# Editing a nanobody against ribosomal protein uS19

The starting design is a nanobody, a single antibody domain, modelled against the small ribosomal subunit protein uS19. Nothing is measured in a lab: structures and outcomes alike are computed.

Target sequence: MPRSIKKGPFVDNHLIKKVEKAVAGNDKRPIKTWSRRSMIVPEMVGLTIAVHNGRLHVPVYVTENMVGYKLGEFAATRTFRGHSGDRKAKGAEESKASE

Starting nanobody: QVQLQESGGGLVQAGGSLRLSCVASGRITDGDLDVWFRQAPGKERKFVAAIWLSSIKNAESVKGRFTISRDNAKNTVHLQMNSLKPEDTAVYYCHSIYADTEEKYWGKGTQVTVSS

Backbone model:
């Protein structure tokens, strides 16, 4: 069967529009979003995207190695208690970097 | 189930060029995210280049030397590697995230070795 021919995968339209404007204007101010489900795409690299985790916007500095992951993977929800280090264990390590 | 197969690796002298290809067993579209990663022995896998729609991003270490492209008619993603350096020696992997299914696939890798 043929795959869908839809363009624009899993990046919410409101988010990609903000990203496009920031890139065009060379604007490095953080972009707030609730879109945890959006995929990190190449245009986002070098930007800071503040992703809501259910309680607050967690600033995520987007690096090259994050491309292809979802934004929510870097803004852990606050439902986990008794676990050590889940924020510290994020692969891109910006949760541990000076924020 | 989609399979990704890299080819085009090999041994090349510093300053030389290689063109890697990643052939998908299924149709690809511009909406898919296609990425090249590389992994040197004993090191973590590192981003090399990505393409999504008309957007391209290269790792800083390869800017101006590597070019990612996509040929949807042949279900192929390419990485043109110019001005190769010994530091580029690694196994190169293609990685695809499909827009319609959100499924993620990895190729098995192709070895690139750059000698001085």
């Amino acid at each position: 069967m043929p795959r869908s021919i839809k363009k624009g995968p899993f990046v919410d339209n409101h988010l990609i529009k903000k990203v496009e404007k920031a890139v065009a204007g060379n604007d490095k101010r953080p972009i707030k979003t609730w879109s945890r489900r959006s995929m990190i795409v190449p245009e986002m690299v070098g930007l800071t995207i503040a992703v809501h985790n259910g309680r607050l916007h967690v600033p995520v500095y987007v690096t090259e190695n994050m491309v292809g992951y979802k934004l929510g993977e870097f803004a852990a929800t606050r439902t986990f208690r008794g676990h050590s280090g889940d924020r510290k264990a994020k692969g891109a390590e910006e949760s541990k970097a000076s924020e | 189930q989609v399979q990704l197969q890299e080819s085009g690796g090999g041994l090349v002298q510093a300053g030389g060029s290689l063109r890697l290809s990643c052939v998908a067993s299924g149709r690809i579209t511009d909406g898919d995210l296609d990425v090249w990663f590389r992994q040197a022995p004993g090191k973590e896998r590192k981003f090399v280049a990505a393409i999504w729609l008309s957007s391209i991003k290269n790792a800083e270490s390869v800017k101006g030397r590597f070019t990612i492209s996509r040929d949807n008619a042949k279900n192929t993603v390419h990485l043109q590697m110019n001005s190769l350096k010994p530091e580029d020696t690694a196994v190169y992997y293609c990685h695809s995230i499909y827009a319609d299914t959100e499924e993620k696939y990895w190729g098995k890798g192709t070895q690139v070795t750059v000698s001085s």

Residues are numbered sequentially along each chain, not by an antibody scheme.

All three of the binder's variable loops meet the target. Leu33 in CDR1 rests on the target's Met39, Pro42 and Val67. In CDR2, Trp52 covers the target's Pro9, Val11, Ile16, Val41 and Pro42, Ser55 hydrogen-bonds to its Glu43, and Lys57 lies against its Pro42 and Val45. In CDR3, Ile97 meets the target's Met39 and Ala99 its Pro9. The framework residues Phe47 and Glu60 sit by the target's helical Glu64 and Asn65.

Each mutant is built from and compared with the baseline, the best design so far.

## A50N

How does A50N alter the interaction with the target? It is predicted to diminish it, so the starting design remains the baseline. Ala50 in CDR2 only grazes the target's Pro42 and Val67, and with asparagine there the binder finds no reliable placement. The larger, polar side chain may be hard to accommodate in this particular arrangement.

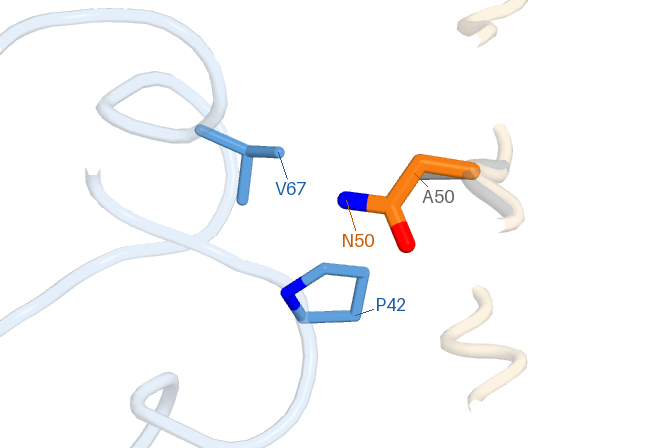
A50N laid onto the earlier pose by the target's Pro42 and Val67, with the old side chain gray, the new one orange and target residues blue. The close-ups each come from a single predicted structure, whose polar contacts are dashed; the discussion ignores those that don't recur across predictions.

## L33I+L53F

Had the binder carried L33I+L53F, would it hold the target more firmly? Yes, by prediction, and the pair becomes the baseline. Ile33 keeps the target's Pro42 and Val67 but trades Met39 for Val41, so its branched shape may suit this nonpolar patch. Position 53 in CDR2 has no stable contact before or after. Elsewhere, the binder's Glu102 reaches the target's Met39 and Lys104 reaches Gly68, while Phe47 leaves Val67. Neither edit can be credited alone.

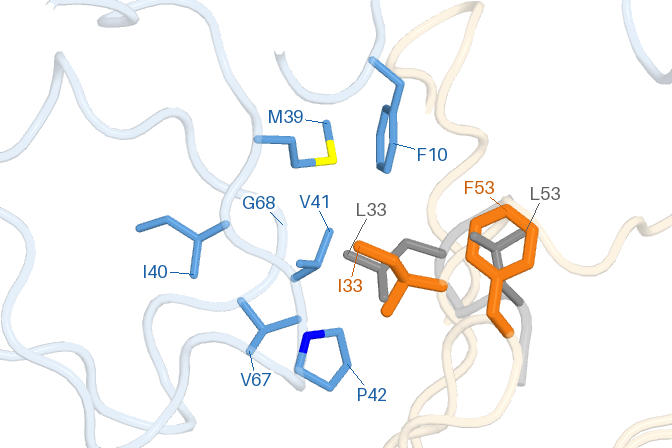
L33I+L53F with the target's Met39, Val41, Pro42 and Val67.

## A50N on the L33I+L53F baseline

Suppose A50N is introduced now: what happens to binding? It is predicted to improve greatly, and the edit is kept. Asn50 rests on the target's Pro42, as Ala50 did, but the binder shifts. Its Trp52 leaves the target's Ile16, Ser55 stops pressing on Glu43, and Lys57 leaves Val45. These losses do not explain the gain. The same edit fared worse in the starting design, so its value evidently depends on the rest of the binder.

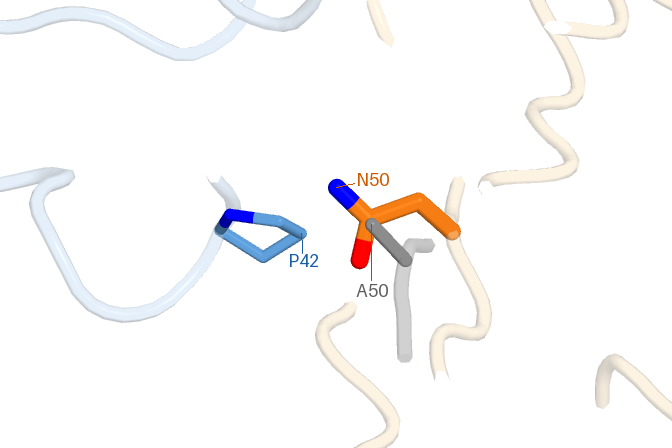
A50N beside the target's Pro42.

## F53R+K104E

Does F53R+K104E bring stronger binding than the baseline? No, predicted binding weakens sharply, and the pair is dropped. In the baseline, Phe53 lies on the target's Gly8, and Lys104 in CDR3 on its Gly68 and Tyr69. The mutant has no dependable pose. Arginine may be unwelcome near the target's Lys6 and Lys7, and glutamate shortens side chain 104 while reversing its charge. Either could be responsible.

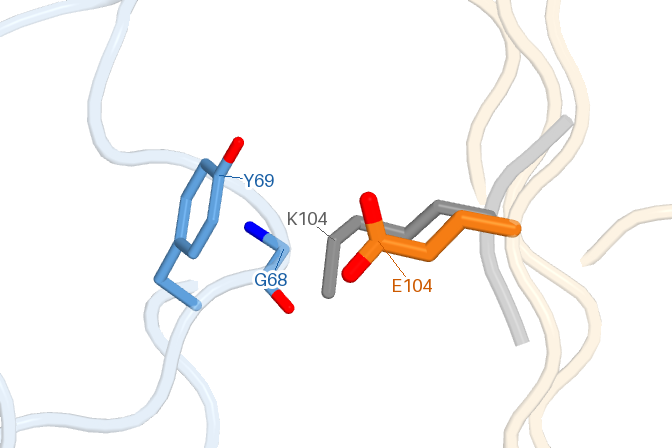
K104E laid onto the earlier pose by the target's Gly68 and Tyr69.

## G31D+K104L

What does G31D+K104L do to the interaction? The modelled interaction is much diminished, and the baseline stands. Gly31 in CDR1 brushes the target's Lys7, Gly8 and Pro9, whereas Asp31 sits against Lys7 and Gly8. Leu104 keeps lysine's contacts with the target's Gly68 and Tyr69. The contacts offer no clear explanation, though losing glycine's flexibility or lysine's charge could matter.

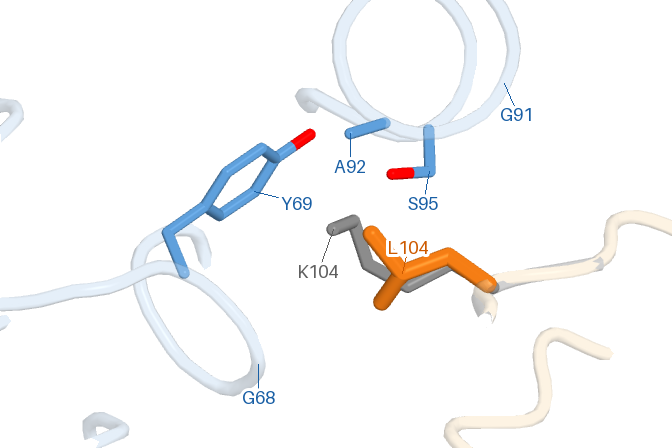
K104L by the target's Gly68 and Tyr69, with the old binder laid onto the new pose.

## A99V

With A99V, would the binder grip more firmly? No, its predicted grip is far looser, so alanine stays. Ala99 fits against the target's Gly8 and Pro9. Val99 keeps both and adds Met39, but the binder's Ile33 loses the target's Val41. The extra bulk probably disturbs a close fit, so a new contact need not be a gain.

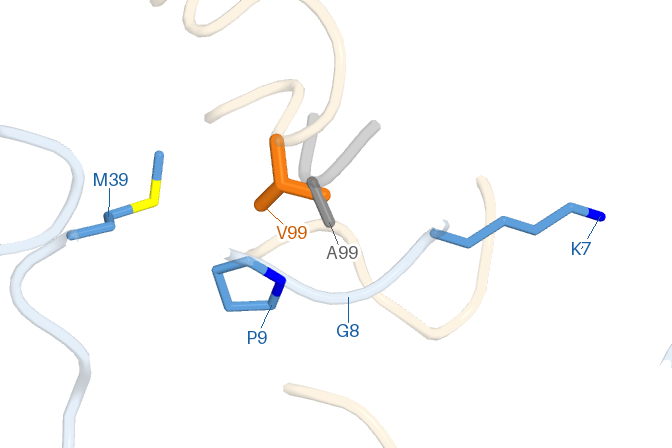
A99V with the target's Lys7, Gly8, Pro9 and Met39.

## I97V+A99S

If I97V+A99S is introduced, what becomes of binding? It is expected to weaken greatly, and both edits are discarded. Ile97 spans the target's Met39, Val67 and Gly68, while the shorter valine no longer reaches Val67. Ser99 keeps the target's Gly8 and Pro9 but brings a hydroxyl to a nonpolar contact. Both are plausible costs, and this mutant cannot separate them.

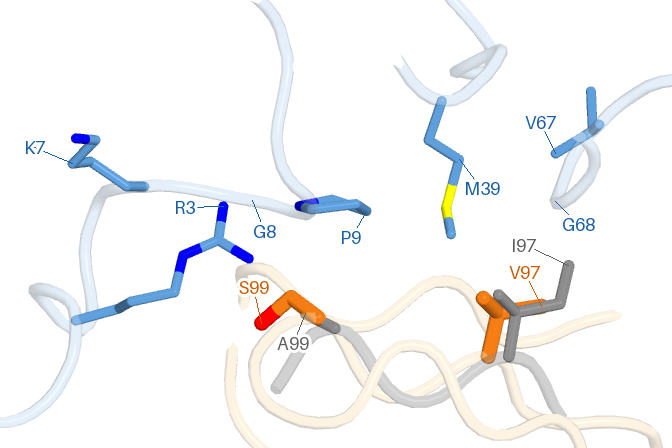
I97V+A99S with the target's Gly8, Pro9, Met39, Val67 and Gly68.

## T29I+K57E

Does T29I+K57E strengthen binding? No, computed binding is far weaker, and the baseline is unchanged. Ile29 in CDR1 touches the target's Arg3, where threonine had no lasting contact, and the binder's Glu102 gains a hydrogen bond to the backbone of the target's Phe10. But Lys57 rested on the target's Pro42, and Glu57 instead lies near its negatively charged Glu64. Repulsion is a likely cause, although neither edit is tested alone.

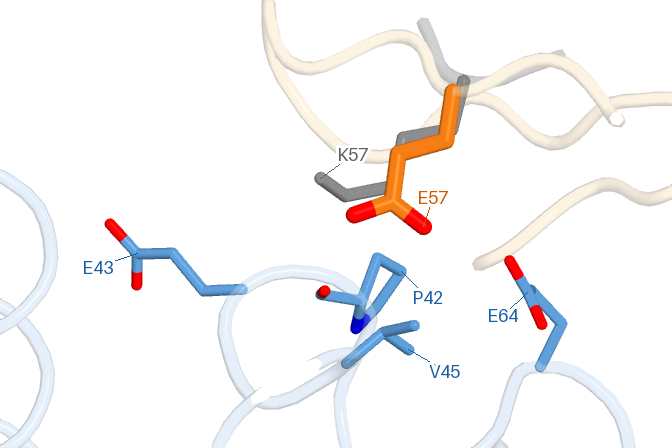
K57E with the target's Pro42, Glu43, Val45 and Glu64.

## G31P+W52F

How does G31P+W52F change the interaction? It is predicted to diminish it greatly, and the pair is set aside. Phe52 keeps tryptophan's contacts with the target's Pro9, Val41 and Pro42 and adds Glu43. Pro31 loses glycine's light touch on the target's Lys7 to Pro9.

The binder also moves. Its Ile33 leaves the target's Val41 and Pro42, its Ala99 trades Gly8 for Met39, and its Glu102 meets Lys70. A rigid proline may reshape CDR1 and displace Ile33.

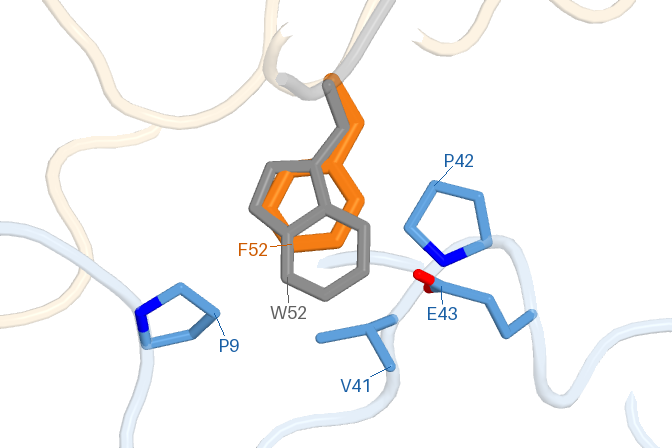
W52F with the target's Pro9, Val41, Pro42 and Glu43.

## I97W+K104E

Would a binder carrying I97W+K104E hold on more firmly? No, far less firmly in the prediction, so the baseline stays. Ile97 sat on the target's Met39, Val67 and Gly68, and Lys104 on its Gly68 and Tyr69, but the mutant settles into no convincing position. Tryptophan may be too large for isoleucine's space. K104E also appeared in an earlier mutant with no clear pose, so it too is suspect.

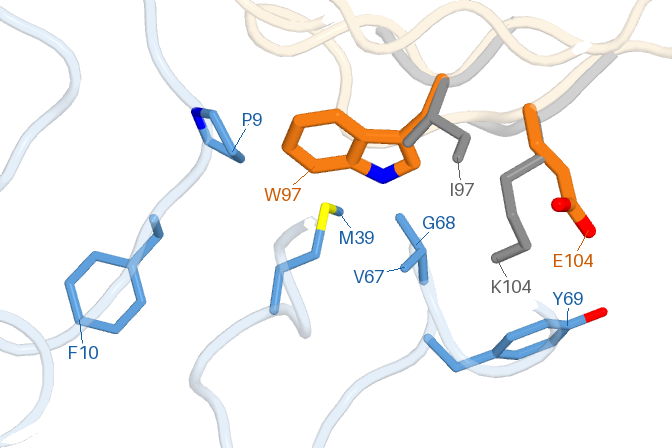
I97W+K104E laid onto the earlier pose by the target's Met39, Val67, Gly68 and Tyr69.

## D34E+W52F

Suppose the binder takes D34E+W52F: how does binding respond? It is predicted to improve, and this mutant becomes the baseline. Position 34 in CDR1 makes no consistent target contact with either acid. Phe52 again keeps the target's Pro9, Val41 and Pro42 and adds Glu43, so the smaller ring may fit well here, though an indirect effect of Glu34 is possible. The contrast with G31P+W52F suggests that proline was the liability in that pair.

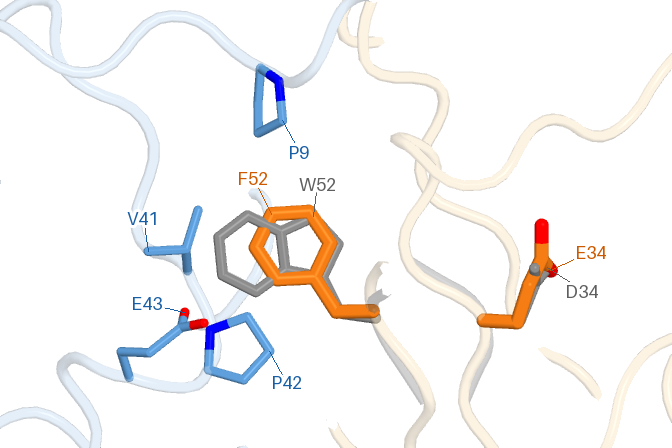
D34E+W52F with the target's Pro9, Val41, Pro42 and Glu43.

## F52E

Does F52E give stronger binding than this baseline? No, predicted binding falls steeply, and phenylalanine stays. The ring covered the target's Pro9, Val41, Pro42 and Glu43, and without it no trustworthy pose emerges. Glutamate probably fares poorly because it puts a charge on a largely nonpolar surface, next to the like charge of the target's Glu43.

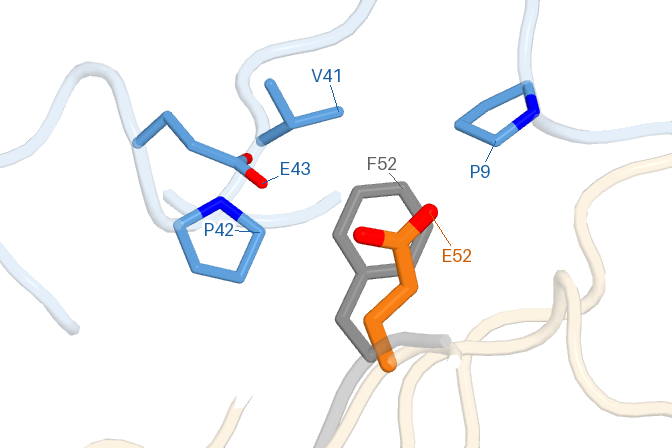
F52E laid onto the earlier pose by the target's Pro9, Val41, Pro42 and Glu43.

## I97S+T101S

What effect does I97S+T101S have on the interaction? The computed interaction is much diminished, and the pair is dropped. Ser97 loses the target's Met39 and only skims Val67 and Gly68, all of which isoleucine lay against. Position 101 in CDR3 has no regular contact either way. Lost nonpolar packing at 97 is the likelier cause, though it is not isolated.

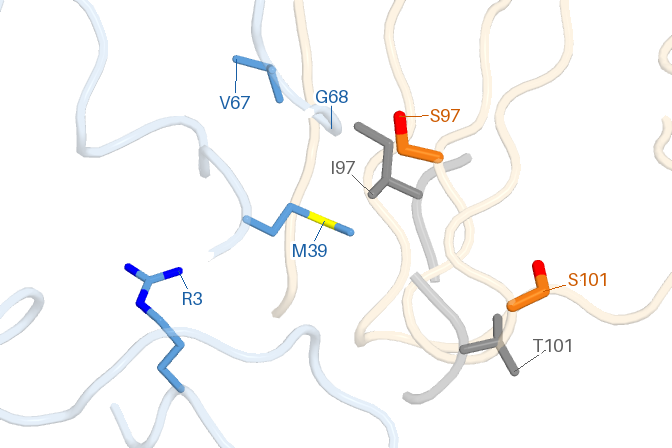
I97S+T101S with the target's Arg3, Met39, Val67 and Gly68.

## A99I

Had the binder carried A99I, would its hold be firmer? No, it is predicted to be far weaker, so Ala99 remains. Alanine nestled against the target's Gly8 and Pro9, while isoleucine leaves the binder without a reliable placement. Together with A99V, this suggests that there is little room for a branched side chain here.

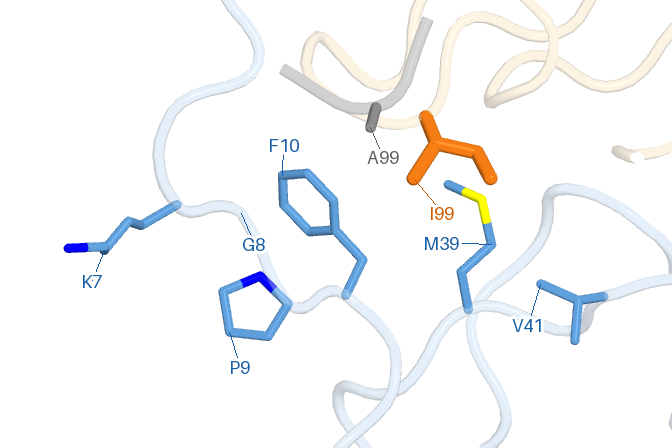
A99I with the target's Gly8, Pro9, Phe10 and Met39.

## I33K+N50F

If I33K+N50F goes in, what happens to binding? It is expected to weaken severely, and the baseline holds. Ile33 rests on the target's Val41, Pro42 and Val67. Asn50 touches its Pro42 and, in this baseline, hydrogen-bonds to its Glu64. The mutant has no dependable pose. Lysine brings charge to a nonpolar patch, and phenylalanine adds bulk and cannot make that hydrogen bond, so either might be to blame.

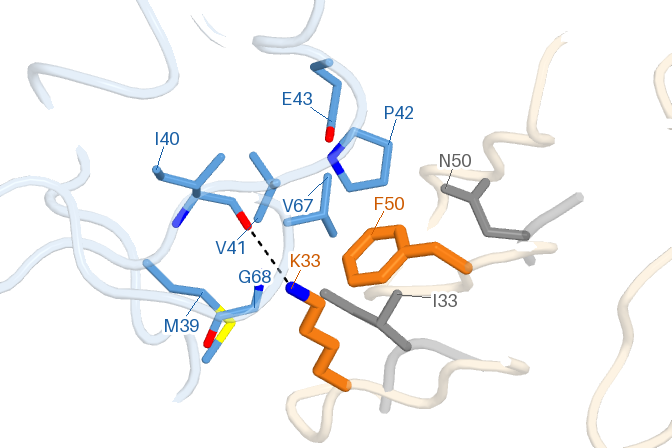
I33K+N50F with the target's Val41, Pro42, Glu43 and Val67.

## I33L+K104R

Does I33L+K104R bring tighter binding? No, modelled binding is far weaker, and neither edit is kept. Ile33 met the target's Val41, Pro42 and Val67, and Lys104 its Gly68 and Tyr69, yet these conservative swaps leave no clear pose. Leucine was accommodated at 33 in the starting design, so the present fit may be more exacting, or the bulkier arginine may be the obstacle.

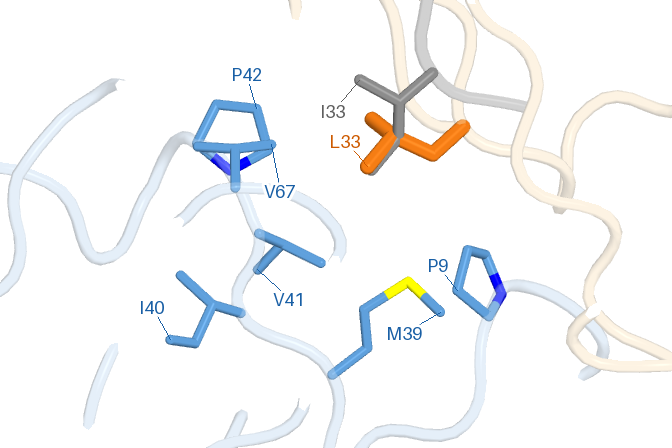
I33L with the target's Met39, Val41, Pro42 and Val67.

## R27K+Y98K

How does R27K+Y98K alter the interaction? It leaves the predicted interaction about the same, so the baseline is retained. Neither position 27 in CDR1 nor 98 in CDR3 has a lasting target contact before or after, which probably explains the tolerance. The binder's Glu102 gains a hydrogen bond to the backbone of the target's Phe10, with no evident benefit.

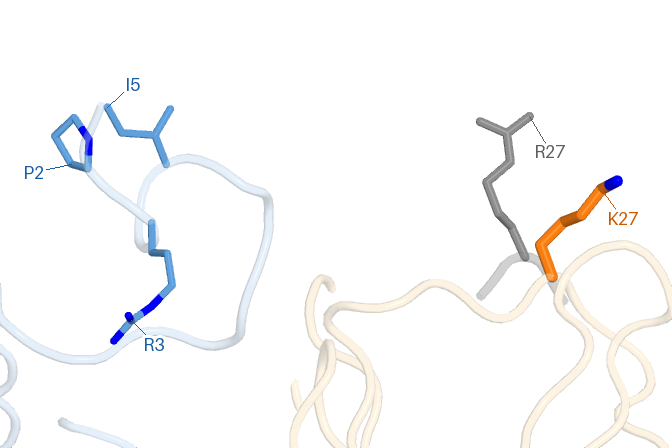
R27K with the target's Pro2, Arg3 and Ile5.

## The final design

The best design carries L33I+D34E+A50N+W52F+L53F. Its predicted binding is far better than that of the start, and its interface is modelled with confidence.

Final nanobody: QVQLQESGGGLVQAGGSLRLSCVASGRITDGDIEVWFRQAPGKERKFVANIFFSSIKNAESVKGRFTISRDNAKNTVHLQMNSLKPEDTAVYYCHSIYADTEEKYWGKGTQVTVSS

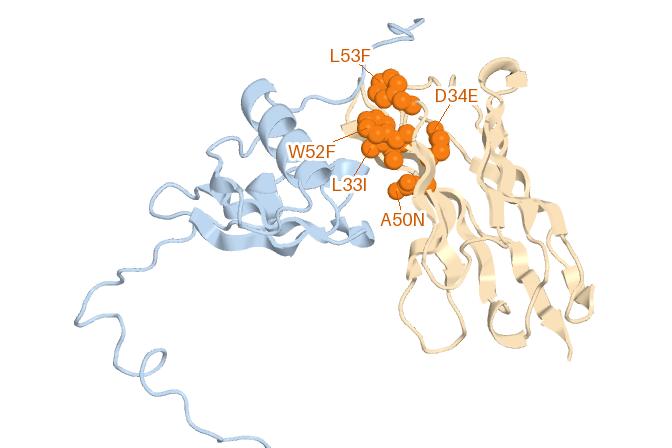
The final complex, with the target pale blue, the binder pale orange and side chains that differ from the start as orange spheres.

## What does this target want from a binder?

The predictions favor close nonpolar packing on the target's Pro9, Met39, Val41, Pro42 and Val67. The binder supplies it with isoleucine at 33 and 97 and an aromatic ring at 52, phenylalanine in the best design. Against the target's Gly8 and Pro9, they favor a small alanine at 99, with Phe53 also resting on Gly8.

Polar residues complete the modelled interface. Asn50, helpful only after L33I+L53F, hydrogen-bonds to the target's Glu64, which the framework's Phe47 also touches. Lys57 hydrogen-bonds to the backbone of the target's Pro42, Glu102 lies on its Met39 and forms a salt bridge with its Lys70, and Lys104 lies along its Gly68 and Tyr69.

The clearest things to avoid, by prediction, are branched bulk at 99 and glutamate at 52. Paired edits also argue, less directly, against an acid at 57, a charge at 33, resizing Ile97, and replacing Gly31 or Lys104.